Mutating a nanobody against the RsbRD N-terminal domain

The target was the RsbT co-antagonist protein RsbRD, N-terminal domain containing protein, from Desulfovibrionaceae.

Target sequence: MTLAQRIANGKESLVDRWYDLVLATYPGETAKLWRRNSDPFTNPVGQTTHRALAELVDHLLVWSDAQAICTSLDEVVKIRAVQDFTPAKAMAFIFLLKKALREVFAKDLAGGGLDAELAALEARVDNMALMGFDVYVREREKIFRMRVDEFKRTHRMIFRKTGIMCETTDSLVRGGPDEAADADEDLGIKKPQAR

Starting nanobody, numbered sequentially like the target: QVQLVESGGGLAKPGGSLRLSCVATGTLDFINSMGWYRQAPGKDRELVAEITSRGKTNYADSVKGRFTISRDDAKNAVYLQMSDLKSEDTAVYYCNIDATRDVDGEIEAYDYWGQGTRVTVSS

Modelled complex:
């Protein structure tokens, strides 16, 4: 039986342990509350995190679609990017999969003959962390852009915008701010030059 | 030091019941599973029941429907409720904990075993 087959058979145990390790990176009272609350309406962050980790385990085993991996990583990274984590702590959850793998399958690994397979899977985790870095930078750029846009709106006029949408494609139509931007040149409000 | 303390064995009649208890003392880092094994005279040790950290149970075919495993995480304890006992259930029953320890970044597997508690089923 291959290590990949053993992981597939024990996927739920692996995901649950990985999830517990990830929760431990949060303040202790938050981690306790999220761990106990499986209700998707009162704990959507925990539910999203657990689902994304399960998807990432599937991607670890079927290493075929970089965009799908990045999409699953983004579900966790976008949550952690808005929290008060250093970049290293925000992304460290990816490396906790290595710890979870070695803990959950310790008995299988102690039997020998799986070291090369484990090394190959852990190399995939390393590449997943590099993808996670790219995803983290993109999420931080979105946050920075939103702060700059909010600063620009605060220095112009109060606007009636409700149409700024969180988007994953470039085809979404924006409302509000573009209409206000057209009025910049009329009176008294001068924008600083970009950069 | 981790030690497993077993109790609850003894003599029972066919159709009777016993409840085995096992309590771990000491510090455990990560417990993969807790379980019960048994060894009848002249036979190899065999799995009876195990329960994972997620609460998923696994039973030997010979005890399904008659035995129930449970755990109490607050006490680091595992229990085996044995019902409808049969003479072939006569054995020494051993508690097992499959755990890991993280020593300076090295994760190592440990099997902890109890001393065994004797169960005898006879008329």
């Amino acid at each position: 039986m291959t290590l990949a087959q053993r992981i597939a058979n024990g996927k739920e145990s692996l995901v649950d342990r990985w999830y517990d390790l990830v929760l431990a990176t949060y303040p202790g009272e938050t981690a306790k509350l999220w761990r106990r609350n499986s209700d998707p309406f009162t704990n959507p962050v925990g539910q999203t995190t657990h689902r994304a980790l399960a998807e990432l385990v599937d991607h670890l085993l079927v290493w075929s679609d970089a965009q799908a991996i990045c999409t699953s990583l983004d579900e966790v990274v976008k949550i952690r990017a808005v929290q008060d984590f250093t970049p290293a702590k925000a992304m460290a959850f990816i490396f906790l999969l290595k710890k979870a793998l070695r803990e959950v399958f310790a008995k299988d690994l102690a039997g020998g003959g799986l070291d090369a397979e484990l090394a190959a899977l852990e190399a995939r985790v390393d590449n997943m962390a590099l993808m996670g870095f790219d995803v983290y930078v993109r999420e931080r750029e979105k946050i920075f852009r939103m702060r700059v846009d909010e600063f620009k709106r605060t220095h112009r006029m109060i606007f009636r915008k409700t149409g700024i949408m969180c988007e994953t494609t470039d085809s979404l139509v924006r409302g509000g701010p573009d209409e206000a931007a057209d009025a910049d040149e009329d009176l008294g409000i001068k924008k600083p030059q970009a950069r | 030091q981790v030690q497993l303390v077993e109790s609850g064995g003894g003599l029972a009649k066919p159709g009777g019941s016993l409840r085995l208890s096992c309590v771990a003392t000491g510090t455990l880092d990560f417990i993969n599973s807790m379980g019960w094994y048994r060894q009848a005279p002249g036979k190899d040790r065999e799995l009876v029941a195990e329960i994972t950290s997620r609460g998923k149970t696994n039973y030997a075919d010979s005890v399904k429907g008659r035995f129930t495993i449970s755990r109490d995480d607050a006490k680091n304890a595992v229990y085996l409720q044995m019902s409808d006992l049969k003479s072939e259930d006569t054995a020494v029953y051993y508690c097992n904990i499959d755990a890991t320890r993280d020593v300076d970044g090295e994760i190592e597997a440990y099997d902890y075993w109890g001393q065994g508690t004797r169960v005898t089923v006879s008329s």

All structures and binding changes described here were computed, not observed in experiments.

The first round made N32→R in the binder's CDR1, where asparagine hydrogen-bonded to the backbone of target E103. The predicted effect was a large improvement, and this became the best design so far. Arginine bonded to the backbone of target V104 instead and lay against target K107. That added contact probably outweighed the cost of bringing two positive charges together.

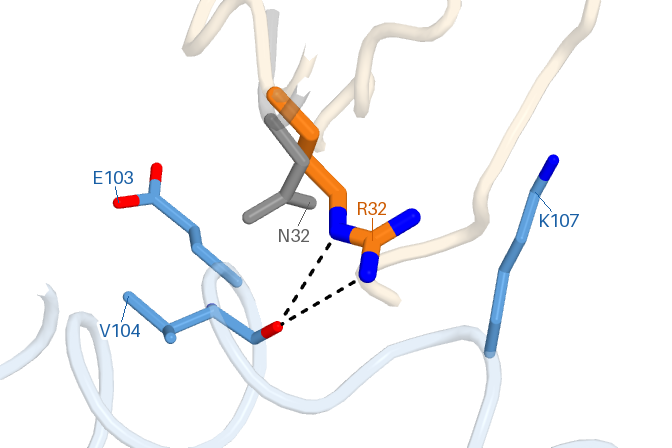
N32→R with target E103, V104 and K107, showing the old side chain in gray, the new one in orange and the target in blue. In every panel, a dashed line is a polar contact in that particular model; a bond that most other predictions lack is treated as absent in the text.

Round two added G55→R in CDR2, where glycine had no consistent contact with the target. Predicted binding stayed about the same, and the mutation was dropped. Arginine found no steady partner either, so its charge presumably had little to act on.

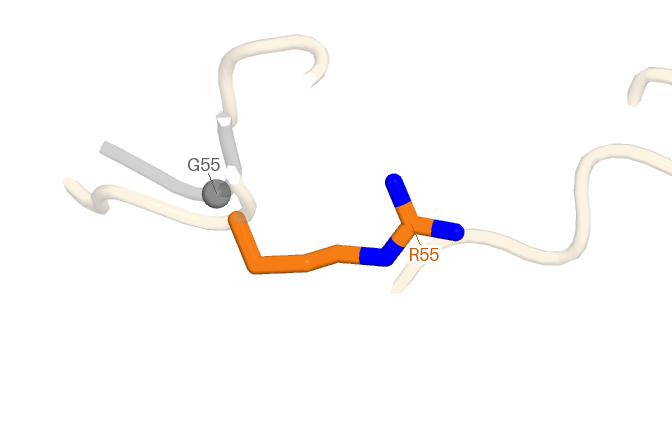
G55→R, with no target residue near enough to draw.

In CDR3, D102→Q replaced an aspartate that formed a salt bridge with target K99. Modelled binding appeared unaffected, and D102 stayed. Glutamine only grazed K99, suggesting that the bridge had contributed little.

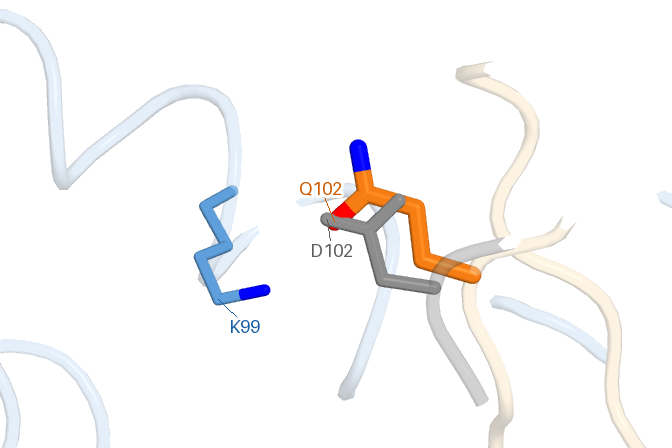
D102→Q with target K99.

Next came D98→S, at a CDR3 aspartate that rested against target K107 and formed a salt bridge with it. The variant was predicted to bind more weakly than the best design so far and was discarded. Serine, short and neutral, hardly reached the lysine, so losing both the charge pair and the packing was the likely cost.

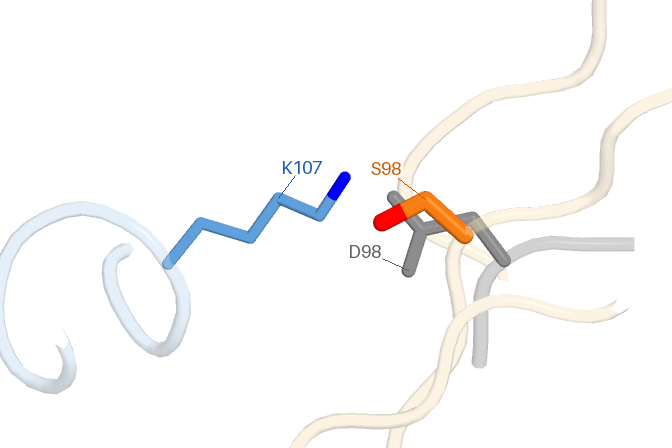
D98→S with target K107.

Round five, D111→K, reversed the charge of another CDR3 salt-bridge partner of target K107. The computed verdict was a large loss, and D111 was retained. The variant could not be placed reliably on the target. Repulsion was a plausible cause, since the new lysine would have joined binder R32 in crowding positive charge around K107.

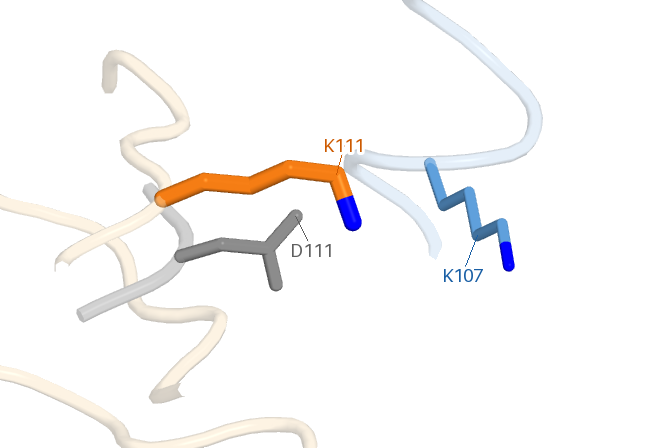
D111→K with target K107.

F30→M changed the CDR1 phenylalanine that sat against target R17, E103 and V104. The prediction was a severe impairment, so F30 stayed. Methionine touched the same residues, and the contacts alone did not explain the drop. A flexible chain may have filled the space less well than a flat, rigid ring.

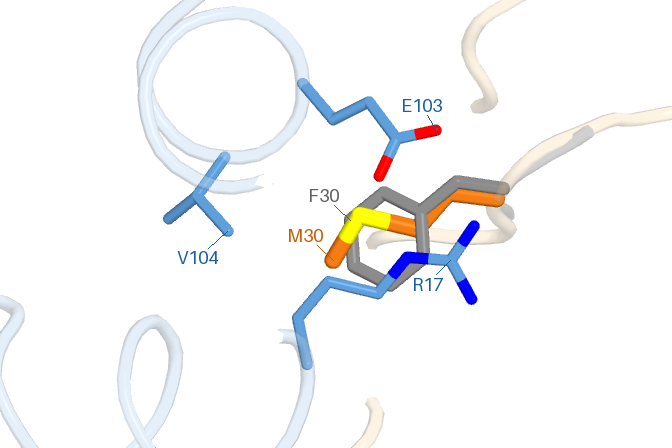
F30→M with target R17, E103 and V104.

Round seven tried F30→Y on the same ring between target R17, E103 and V104. Binding was expected to hold roughly steady, and the best design so far was unchanged. Tyrosine preserved those contacts, which suggested that the aromatic ring mattered and an added hydroxyl was merely tolerated.

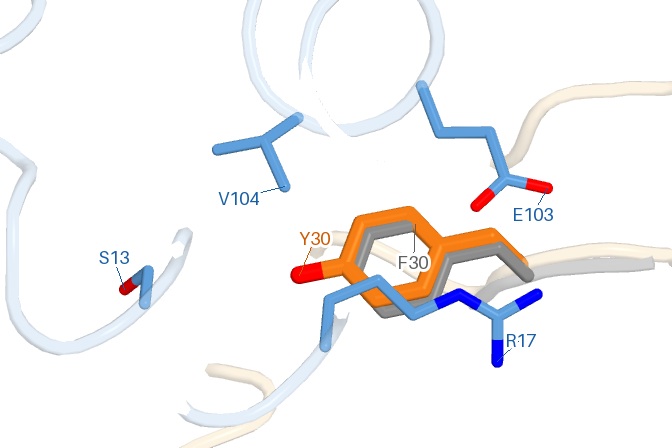
F30→Y with target S13, R17, E103 and V104.

R54→E reversed a charge in CDR2. The arginine had leaned on target E12 and S13, hydrogen-bonded to the E12 backbone and formed salt bridges with target E12 and D16. Predicted binding appeared little changed, and the mutation was not adopted. Glutamate still lay against E12 and S13 and gained a hydrogen bond to S13, though its charge sat close to that of E12. The salt bridges apparently offered little net benefit, as is common for charge pairs exposed to water.

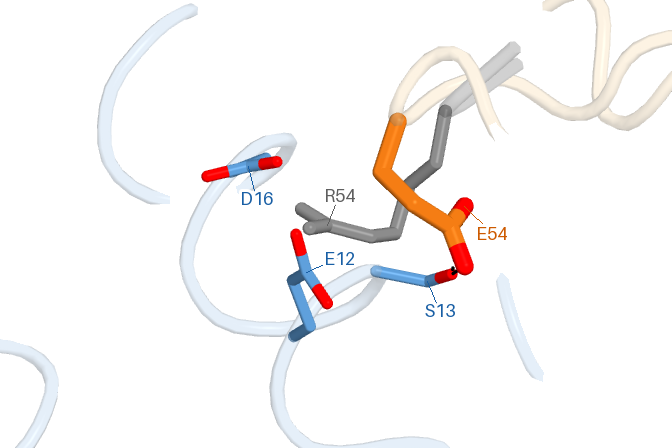
R54→E with target E12, S13 and D16.

D98→E lengthened the binder aspartate that both touched and paired with target K107. This variant was a weaker predicted binder than the best design so far and was set aside. Glutamate kept the salt bridge but lost the packing. Taken with the serine result, this implied that the position needed aspartate's close fit, and that charge alone was not enough.

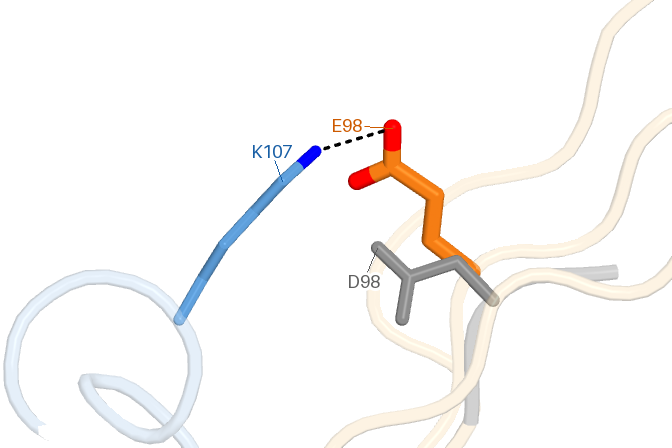
D98→E with target K107.

Round ten made R32→K, replacing the binder arginine that bonded to the target's V104 backbone and lay along K107. The calculation indicated a loss, and R32 remained. Lysine kept the hydrogen bond but not the K107 contact, while binder R54 lost its packing against target E12 and S13 and its bridge to E12. Arginine's broad, flat end may have helped seat the whole binder.

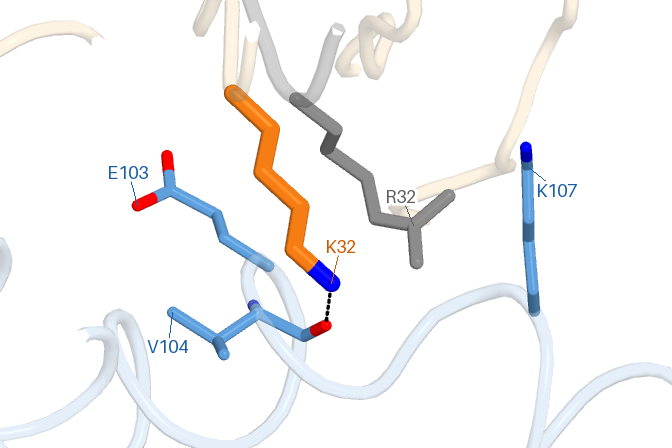
R32→K with target E103, V104 and K107.

A109→I enlarged a CDR3 alanine that rested on target K107. It came out as a probable impairment and was not kept. Isoleucine touched target A106 as well as K107, but binder T100 came away from target E103. The branched side chain may have propped the loop off the helix, gaining one contact at the expense of another.

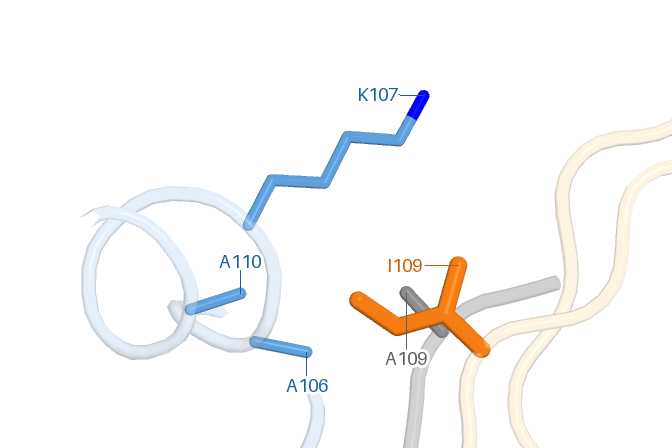
A109→I with target A106, K107 and A110.

F30→A removed the binder ring that contacted target R17, E103 and V104. Binding was expected to weaken sharply, and the mutation was rejected. No dependable bound arrangement emerged, presumably because a methyl group could not span the space the ring had filled.

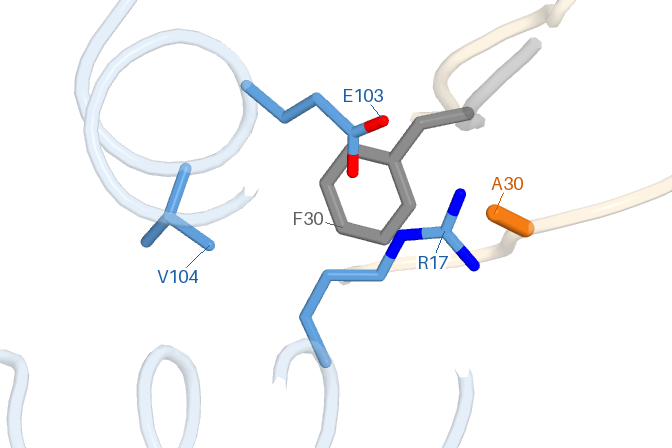
F30→A with target R17, E103 and V104.

Round thirteen made D29→L in CDR1, where the aspartate's backbone hydrogen-bonded to target R17. Modelled binding appeared greatly diminished, so D29 stayed. The variant's position on the target was uncertain. Leucine has the same backbone groups, so that bond did not readily explain the result; aspartate may have helped shape the loop carrying F30.

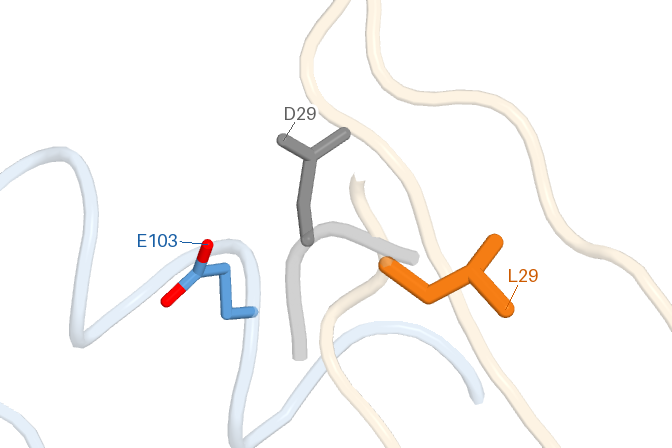
D29→L laid onto the earlier design's pose, with target E103.

F30→D put an acid in place of the binder ring lying against target R17, E103 and V104. The variant was predicted to bind far more weakly than the best design so far and was discarded. It had no convincing placement. Although aspartate could in principle pair with R17, it probably covered too little surface and brought negative charge near E103.

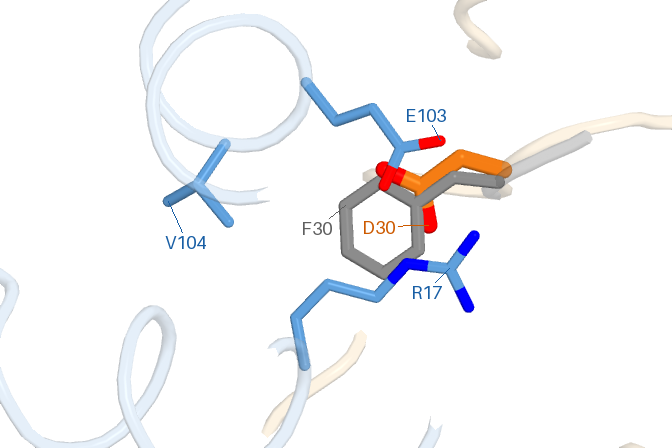
F30→D laid onto the earlier design's pose, with target R17, E103 and V104.

R54→V replaced the CDR2 arginine that touched target E12 and S13, bonded to the E12 backbone and bridged to E12 and D16. The computed verdict was a gain, and the mutation joined N32→R in the best design so far. Valine nestled against E12, S13 and D16 without any polar bonds. Since arginine and glutamate had fared alike, compact packing on this helix seemed to matter more than charge, perhaps because valine has less flexibility to lose on binding.

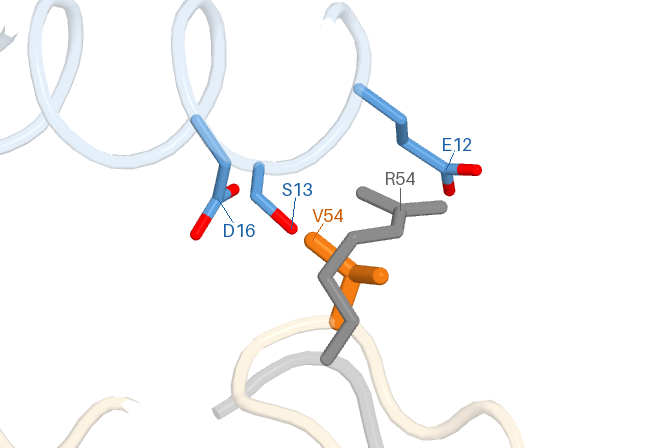
R54→V with target E12, S13 and D16.

On that new background, F30→L changed the ring resting on target R17, E103 and V104. The predicted result was a heavy impairment, and F30 was kept. Leucine reached the same residues, but binder D29 now sat near the like-charged target E103, hinting at a shifted loop. As with methionine, hydrophobic character apparently could not substitute for an aromatic shape.

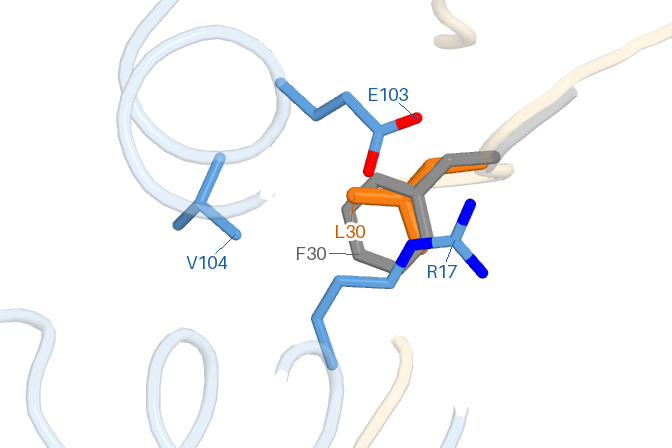
F30→L with target R17, E103 and V104.

R32→G removed the binder side chain that bonded to the target's V104 backbone and flanked K107. Binding was expected to weaken greatly, and the mutation was dropped. Glycine made no lasting contact, binder A109 lost touch with K107, and binder D111 lost its salt bridge there. R32 thus seemed to support the CDR3 contacts as well as making its own.

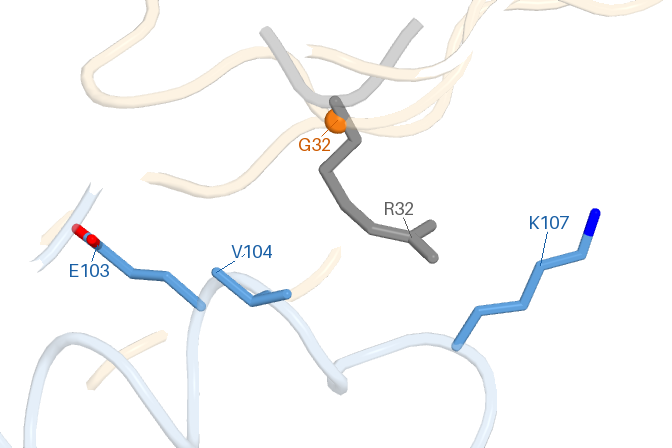
R32→G with target E103, V104 and K107.

The best design overall was N32→R/R54→V. It was predicted to bind far better than the start, with moderate confidence in the modelled interface.

Final sequence: QVQLVESGGGLAKPGGSLRLSCVATGTLDFIRSMGWYRQAPGKDRELVAEITSVGKTNYADSVKGRFTISRDDAKNAVYLQMSDLKSEDTAVYYCNIDATRDVDGEIEAYDYWGQGTRVTVSS

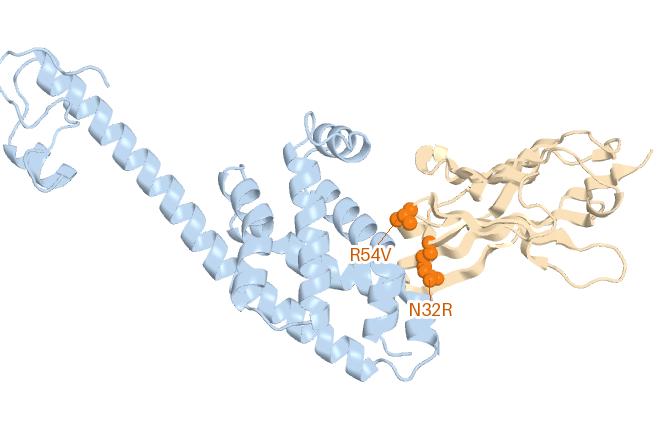
The final complex, with the target in pale blue, the binder in pale orange and the side chains that differ from the start as orange spheres.

For this helical target surface, the predictions favored an aromatic ring at binder position 30, either phenylalanine or tyrosine, against target R17, E103 and V104, with aspartate retained beside it at 29. They favored arginine at binder 32, reaching the V104 backbone and K107, and the aspartates at binder 98 and 111, both paired with K107. Against target E12, S13 and D16, they preferred compact valine at binder 54 to either long charged residue. In the final model, binder K56 also paired with E12, binder T100 touched E103, and binder I107 lay across target K99, R102 and E103, though these positions were never varied.

The predictions argued against nonaromatic residues at binder 30, leucine at 29, shorter replacements for R32, serine or glutamate at 98, bulk at 109 and positive charge at 111. The mutations at binder 55 and 102 made little computed difference. Overall, the model favored a close fit along the target's E103 to K107 stretch, and the salt bridges that seemed to count were those to K107.